The target was the RNA-binding protein KhpA from Bacillota.

Target sequence: MNEPVPSGARALLVLLLSNLVDHPDAVRVLEQERSGAVIFRVSVHPEDVGKVVGRGGRIVKAIRNLVRAAASQEGRRAMVEVGSP

Starting nanobody, numbered sequentially rather than by an antibody scheme: QVQLVESGGGLVQAGGSLTLSCVASGRTSSINVMGWFRQAPGKEREFVAAIRLVGGTTNYADSVKGRFTISRDDAKNTVYLQMNSLKPEETAVYYCAASLTIGGVYRPDKYDYWGQGTQVTVSS

Backbone model:
Amino acid sequence: MNEPVPSGARALLVLLLSNLVDHPDAVRVLEQERSGAVIFRVSVHPEDVGKVVGRGGRIVKAIRNLVRAAASQEGRRAMVEVGSP
Amino acid sequence: QVQLVESGGGLVQAGGSLTLSCVASGRTSSINVMGWFRQAPGKEREFVAAIRLVGGTTNYADSVKGRFTISRDDAKNTVYLQMNSLKPEETAVYYCAASLTIGGVYRPDKYDYWGQGTQVTVSS
Repeated sequence: MNEPVPSGARALLVLLLSNLVDHPDAVRVLEQERSGAVIFRVSVHPEDVGKVVGRGGRIVKAIRNLVRAAASQEGRRAMVEVGSP
Repeated sequence: QVQLVESGGGLVQAGGSLTLSCVASGRTSSINVMGWFRQAPGKEREFVAAIRLVGGTTNYADSVKGRFTISRDDAKNTVYLQMNSLKPEETAVYYCAASLTIGGVYRPDKYDYWGQGTQVTVSS
């Protein structure tokens, strides 16, 4: 009964963030659909920004690539935007 | 933007069972955690159970472990609380709550939306 069905791109993004941050209670993932694409607007605790972005942006770039690939398998386009609160 | 409606409350004898339901409507795609809290007269609102919608991880208050089960029907935006072996001290208003955060399941201040509550009365 507690067996959620992962929705692909969103589930992957939430899983990645959960494993990267120290403050999951401050992480929000808002979903907005625009023109056949989905935008995931991510905010995190200020102390976790570096953990999500990584040096030279390499971690957030990897997150975007993975989420985009997962969305593509669902026939969707996805973008990830990491913002401050 | 998100509305939560509880149902399933009522009067039950000690040792009995009830199932509570909570239907979420509106802009529900950003909800990450759903939970149940309860408040008895003259007491603080206390955590009962929560489920993370990604991964399905559940958390329970120690006082209800083994007797209560939280579950979700993703297709219907509905969360359930199965309550078995009910005790009179569990008489309370039970509230459904939803959080846009991916964590903080135990703390009421981390929940962004709340239902109106449903009364559960357990008679001895």

All structures and binding effects described here were predicted by computer, and none is a laboratory result.

## Trial 1

The nanobody mutations V54->E, G103->R and K110->R gave a large predicted loss against the starting design, the first incumbent (the best design so far). In CDR2, V54 had rested on the target's helical A11 and V14, a nonpolar patch ill suited to glutamate. In CDR3, G103 had made a backbone hydrogen bond to the target's P24, and K110 a salt bridge to its D25. Arginine preserved that positive charge, but the variant could not be placed reliably, leaving its contacts unknown.

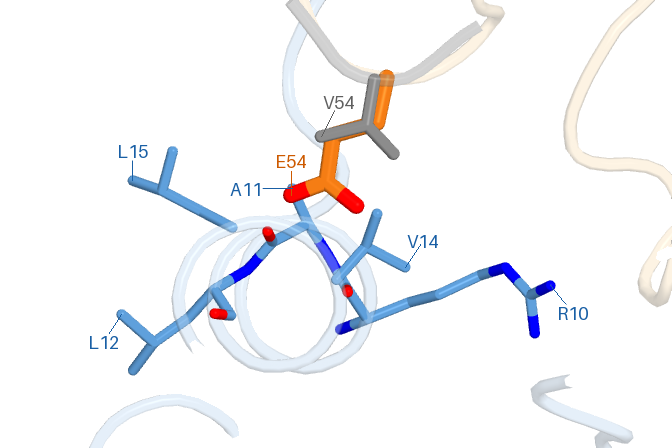
V54->E overlaid on the incumbent's pose near target A11 and V14, with the old side chain gray, the new one orange and target residues blue. Here and below, any dashes link polar atoms that lie close in one sampled model; the text follows the consensus of the predictions, so the two can differ.

## Trial 2

With G104->P and K110->E in CDR3, the modelled interaction got much weaker, and no dependable binding arrangement emerged. G104 had only grazed the target's D25, whereas K110 had paired with it. Glutamate would turn that attraction into repulsion, although proline's constraint on the loop backbone may also have mattered.

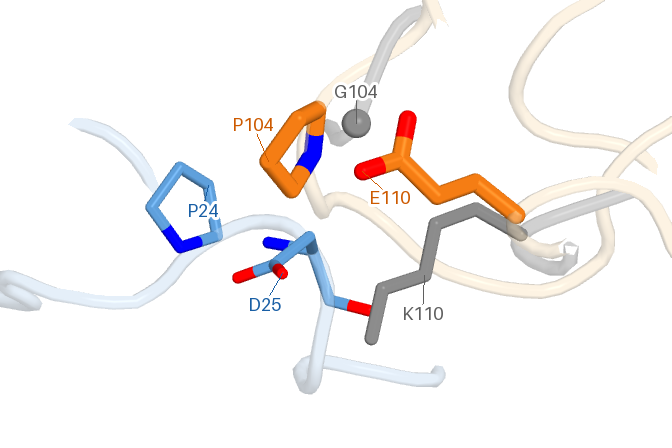
K110->E and G104->P overlaid on the incumbent's pose beside target P24 and D25.

## Trial 3

The combination S30->K, T58->S and D112->N underperformed badly in silico, leaving the docking uncertain. In CDR1, S30 had lain against the target's L30 and hydrogen-bonded to its R10 and the backbone of its E31. Lysine might fit poorly in that space, and asparagine could not keep the salt bridge from D112 in CDR3 to the target's R28. T58 in CDR2 had made no lasting contact.

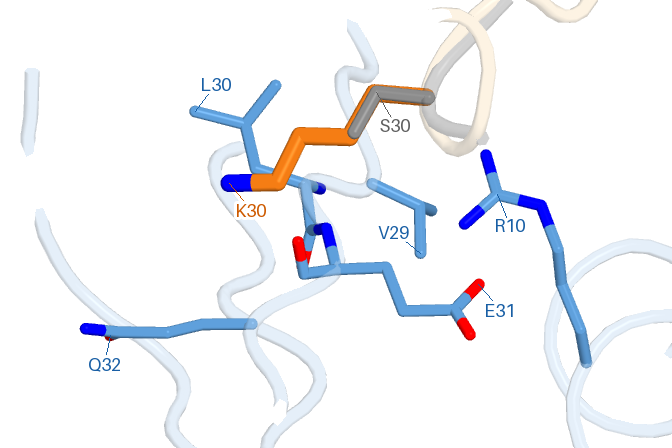
S30->K overlaid on the incumbent's pose among target R10, L30 and E31.

## Trial 4

A large predicted loss followed S30->T and I31->F in CDR1. T30 kept the backbone hydrogen bond to the target's R10 but lost serine's contacts with target L30 and E31. F31, like the isoleucine before it, only brushed R10. The nanobody shifted, perhaps to accommodate the added bulk, and a new salt bridge from its R107 to the target's D25 did not make up the difference.

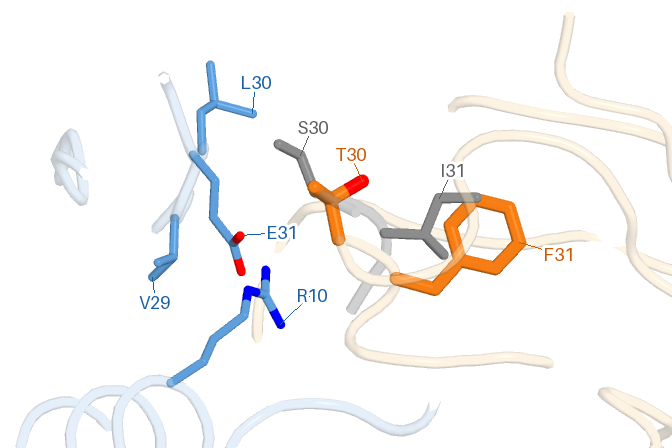
S30->T and I31->F near target R10, L30 and E31.

## Trial 5

S30->I, G56->S and K110->N made the modelled interaction far weaker. Isoleucine had no hydroxyl for hydrogen bonding along the target strand at E31, and asparagine had no charge to pair with the target's D25. G56 in CDR2 had not engaged the target consistently. With two contact sites altered and no trustworthy complex, the cause could not be narrowed down.

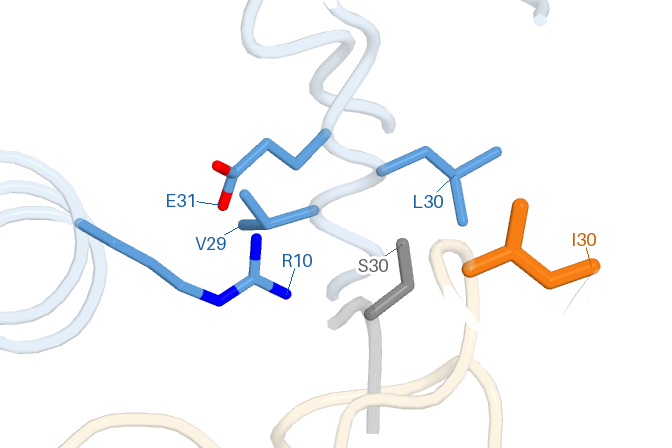
S30->I beside target R10, L30 and E31.

## Trial 6

The variant carrying S30->G, T58->H and L100->D fell far below the incumbent in silico and found no convincing placement. Glycine removed the side chain that had met the target's L30, while T58 had no regular contact to lose. L100 in CDR3 had skimmed target residues V27 to L30, and a charged aspartate may have been costly beside that largely nonpolar stretch.

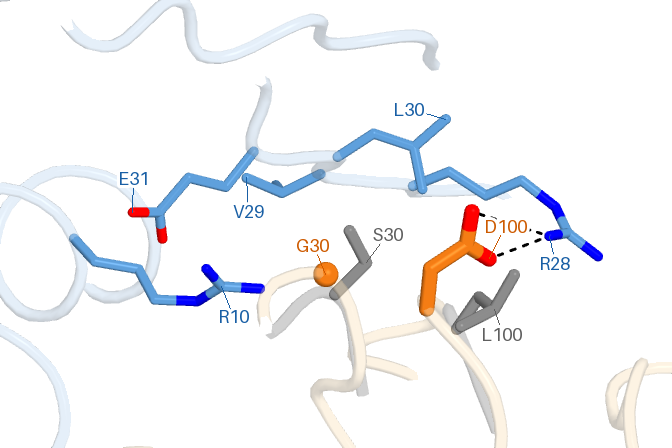
S30->G and L100->D near target R10 and R28 to E31.

## Trial 7

S30->N and R52->H produced a predicted gain, and this variant became the incumbent. N30 retained serine's contacts with the target's R10, L30 and E31, consistent with a compact polar side chain suiting an exposed strand backbone. Position 52 in CDR2 had no persistent target contact as either arginine or histidine. The contacts therefore did not explain the gain or show which mutation supplied it.

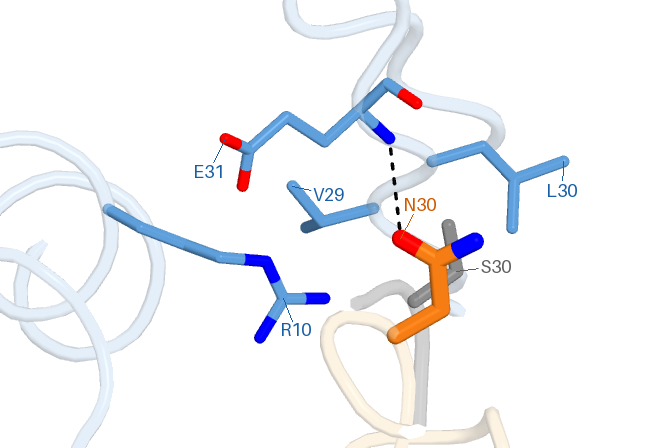
S30->N with target R10, V29, L30 and E31.

## Trial 8

With V33->I, V105->P and D109->E, the modelled interaction got stronger, and all three were carried forward. None of these positions, the first in CDR1 and the others in CDR3, held on to the target before or after. The nanobody's N30, however, gained another hydrogen bond to the target's R10. An indirect effect on loop shape was plausible, with proline perhaps stiffening CDR3, but no mutation was tested alone.

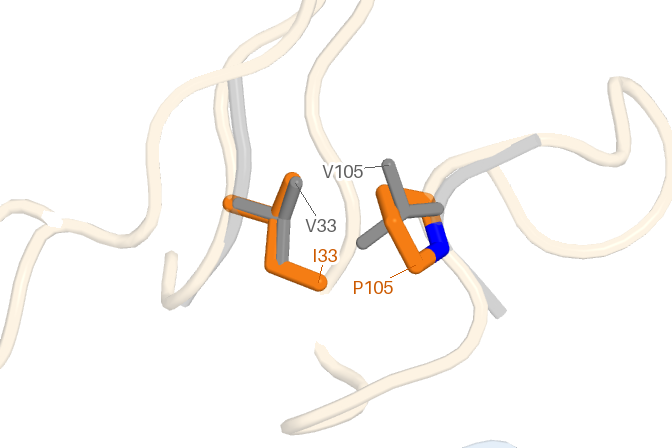
V33->I and V105->P, with no target residue near enough to be drawn.

## Trial 9

I102->Q and G104->A in CDR3 led to a large predicted loss and an unresolved complex. I102 had nestled against the target's V14, L17, S18, P24 and V27, with backbone hydrogen bonds to the last two. Polar glutamine was probably a poor match for this mostly hydrophobic pocket. G104 had scarcely reached the target's D25, though alanine could have restricted the loop.

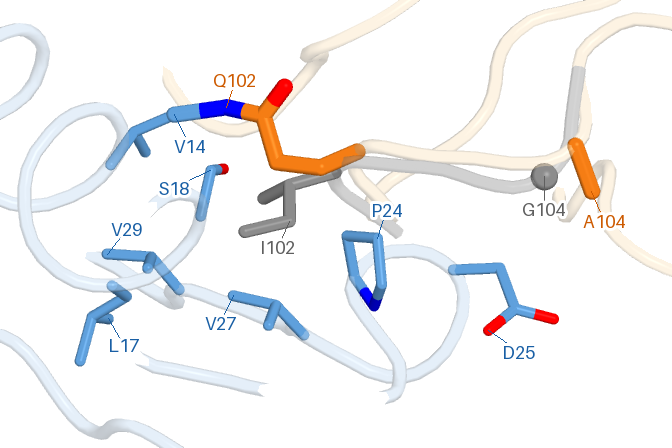
I102->Q and G104->A near target V14, L17, S18, P24, D25 and V27.

## Trial 10

Introducing N30->D and G103->D weakened the modelled interaction sharply, and the nanobody's position became uncertain. Aspartate resembles asparagine in size but lacks its side-chain hydrogen-bond donor, and at position 30 it would bring negative charge near the target's E31. At 103, it might have strained the backbone that bonded to target P24 or been repelled by the neighboring D25.

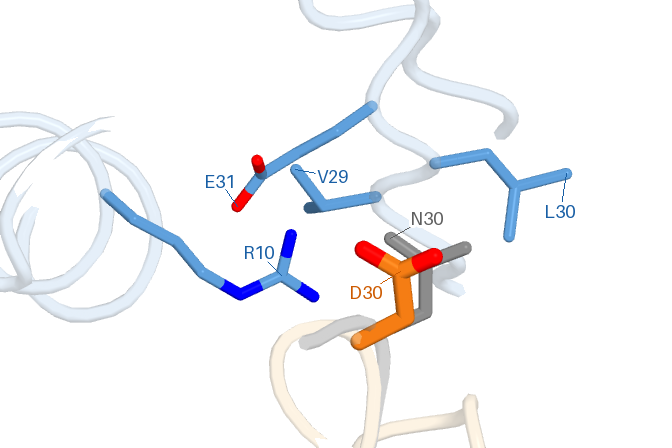
N30->D overlaid on the incumbent's pose near target R10, L30 and E31.

## Trial 11

The pair N30->I and T101->G underperformed by a wide margin in silico. Isoleucine again removed the polar side chain facing the target's R10 and E31. In CDR3, T101 had leaned on the target's D25 and R28, and glycine would give up that support while loosening the loop next to the nanobody's I102. No reliable structure was available to separate these explanations.

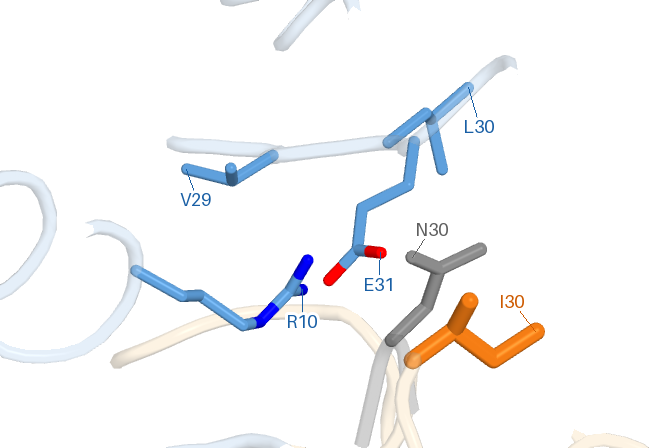
N30->I near target R10, V29, L30 and E31.

## Trial 12

For N32->Q and V54->D, the result was a large predicted loss, without a credible docked structure. N32 in CDR1 had hydrogen-bonded to the target's R10, and the longer glutamine may have misplaced the amide. As in trial 1, an acid replaced the valine covering target A11 and V14. Both results fitted a preference for a nonpolar residue at 54, though neither isolated it.

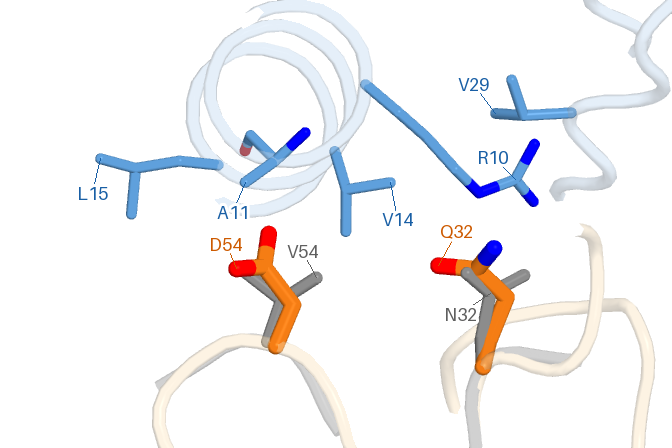
V54->D and N32->Q overlaid on the incumbent's pose near target R10, A11 and V14.

## Trial 13

The modelled interaction got far weaker with I102->R and G103->A, and no binding mode was well defined. Arginine would put a long, charged side chain where isoleucine had met the target's V14, L17 and V27. Alanine added only a methyl group, but glycine can adopt backbone angles that other residues resist, and the hydrogen bond to target P24 may have relied on them.

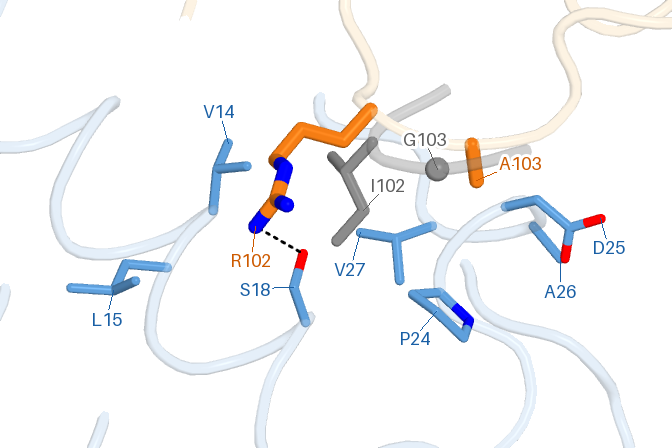
I102->R and G103->A near target V14, S18, P24 and V27.

## Trial 14

N30->S, N32->T and I33->V together caused a large predicted loss, with no settled placement on the target. Two of these CDR1 mutations restored starting residues, which had been compatible with a modelled complex. That cast suspicion on T32, whose short, branched side chain might not reach the target's R10 as asparagine had. The reversions could also have undone earlier gains, including N30's extra bond to R10.

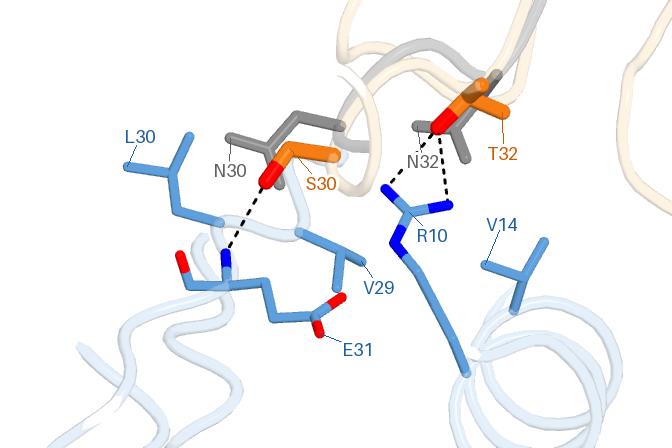
N30->S and N32->T near target R10, V14, L30 and E31.

## Trial 15

The variant with S29->Q and N32->D outperformed the incumbent in silico and replaced it. In CDR1, Q29 kept serine's backbone hydrogen bond to the target's R10 and also reached the target's E31. D32 turned asparagine's hydrogen bond with R10 into a salt bridge, adding complementary charge with little change in shape. Either or both could account for the gain, which came even though N30 lost its extra bond to R10.

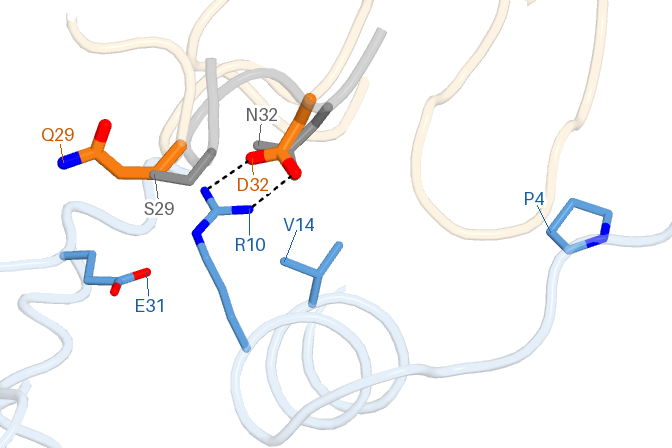
S29->Q and N32->D with target P4, R10, V14 and E31.

## Trial 16

N30->V and I102->L brought a large predicted loss, and the complex could not be modelled with confidence. Valine offered no side-chain hydrogen bond to the backbone of the target's E31. Leucine remained hydrophobic but branches differently from isoleucine, so it may have fitted less well against target V14, L17 and V27. The accompanying mutation meant leucine could not be judged on its own.

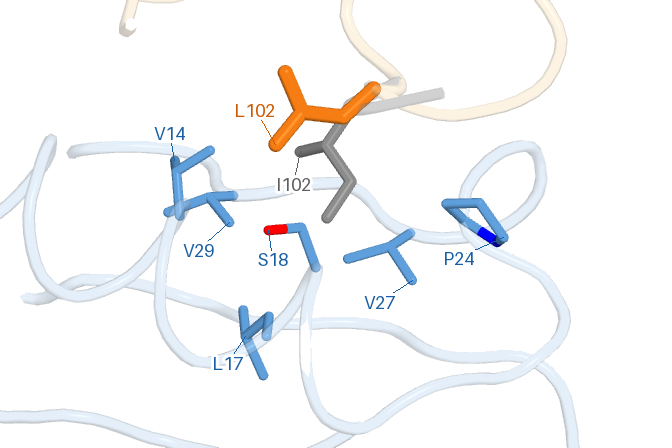
I102->L overlaid on the incumbent's pose among target V14, L17, S18, P24 and V27.

## Trial 17

With N30->H, D32->I and K110->H, the modelled interaction weakened greatly and the docking was again unreliable. Isoleucine could not replace D32's salt bridge to the target's R10, and histidine, mostly uncharged at neutral pH, was a poor stand-in for K110 opposite target D25. The ring at position 30 might also have crowded the target's L30.

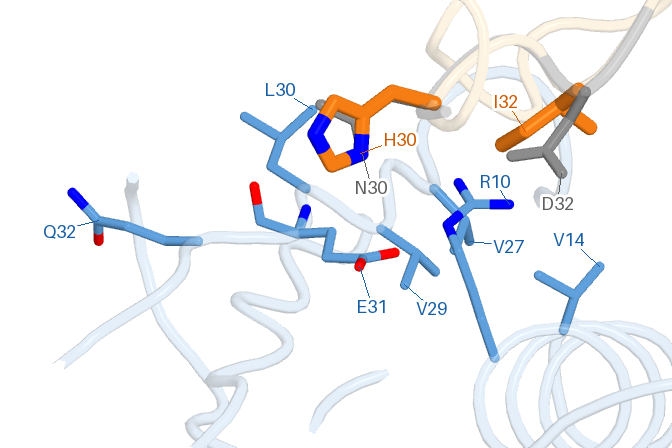
N30->H and D32->I overlaid on the incumbent's pose near target R10, L30 and E31.

## The final design

The incumbent from trial 15 was the best design overall, with a confidently modelled interface and a large predicted gain over the start. It carried S29->Q, S30->N, N32->D, V33->I, R52->H, V105->P and D109->E.

Final sequence: QVQLVESGGGLVQAGGSLTLSCVASGRTQNIDIMGWFRQAPGKEREFVAAIHLVGGTTNYADSVKGRFTISRDDAKNTVYLQMNSLKPEETAVYYCAASLTIGGPYRPEKYDYWGQGTQVTVSS

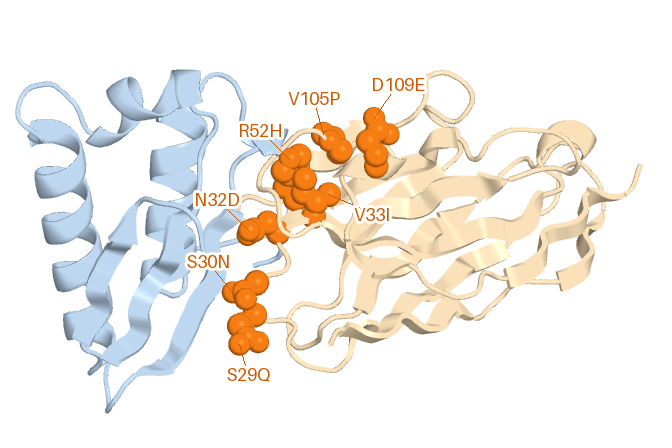
The final complex, with the target pale blue, the nanobody pale orange and the side chains that differ from the start as orange spheres.

## What KhpA wants from a binder

The predictions favored hydrophobic contacts flanked by matched charges. The nanobody's I102 occupied the pocket formed by target V14, L17, S18, P24 and V27, while its V54 covered target A11 and V14. Backbone hydrogen bonds tied I102 to target V27 and G103 to target P24, and T101 lay against target D25 and R28. Three salt bridges joined nanobody to target: D32 to R10, K110 to D25 and D112 to R28. In CDR1, the favored residues were a compact polar asparagine at 30, facing the target strand at L30 and E31, and a glutamine at 29 reaching E31.

The predictions argued against polar or charged residues at 102, acids at 54, replacing the glycines at 103 and 104, hydrophobic or bulky residues at 30, and removing the paired charges. Because every trial combined mutations, these preferences remain inferences. The predicted gains came with the CDR3 contact residues left intact, through modest CDR1 substitutions and changes outside the direct interface.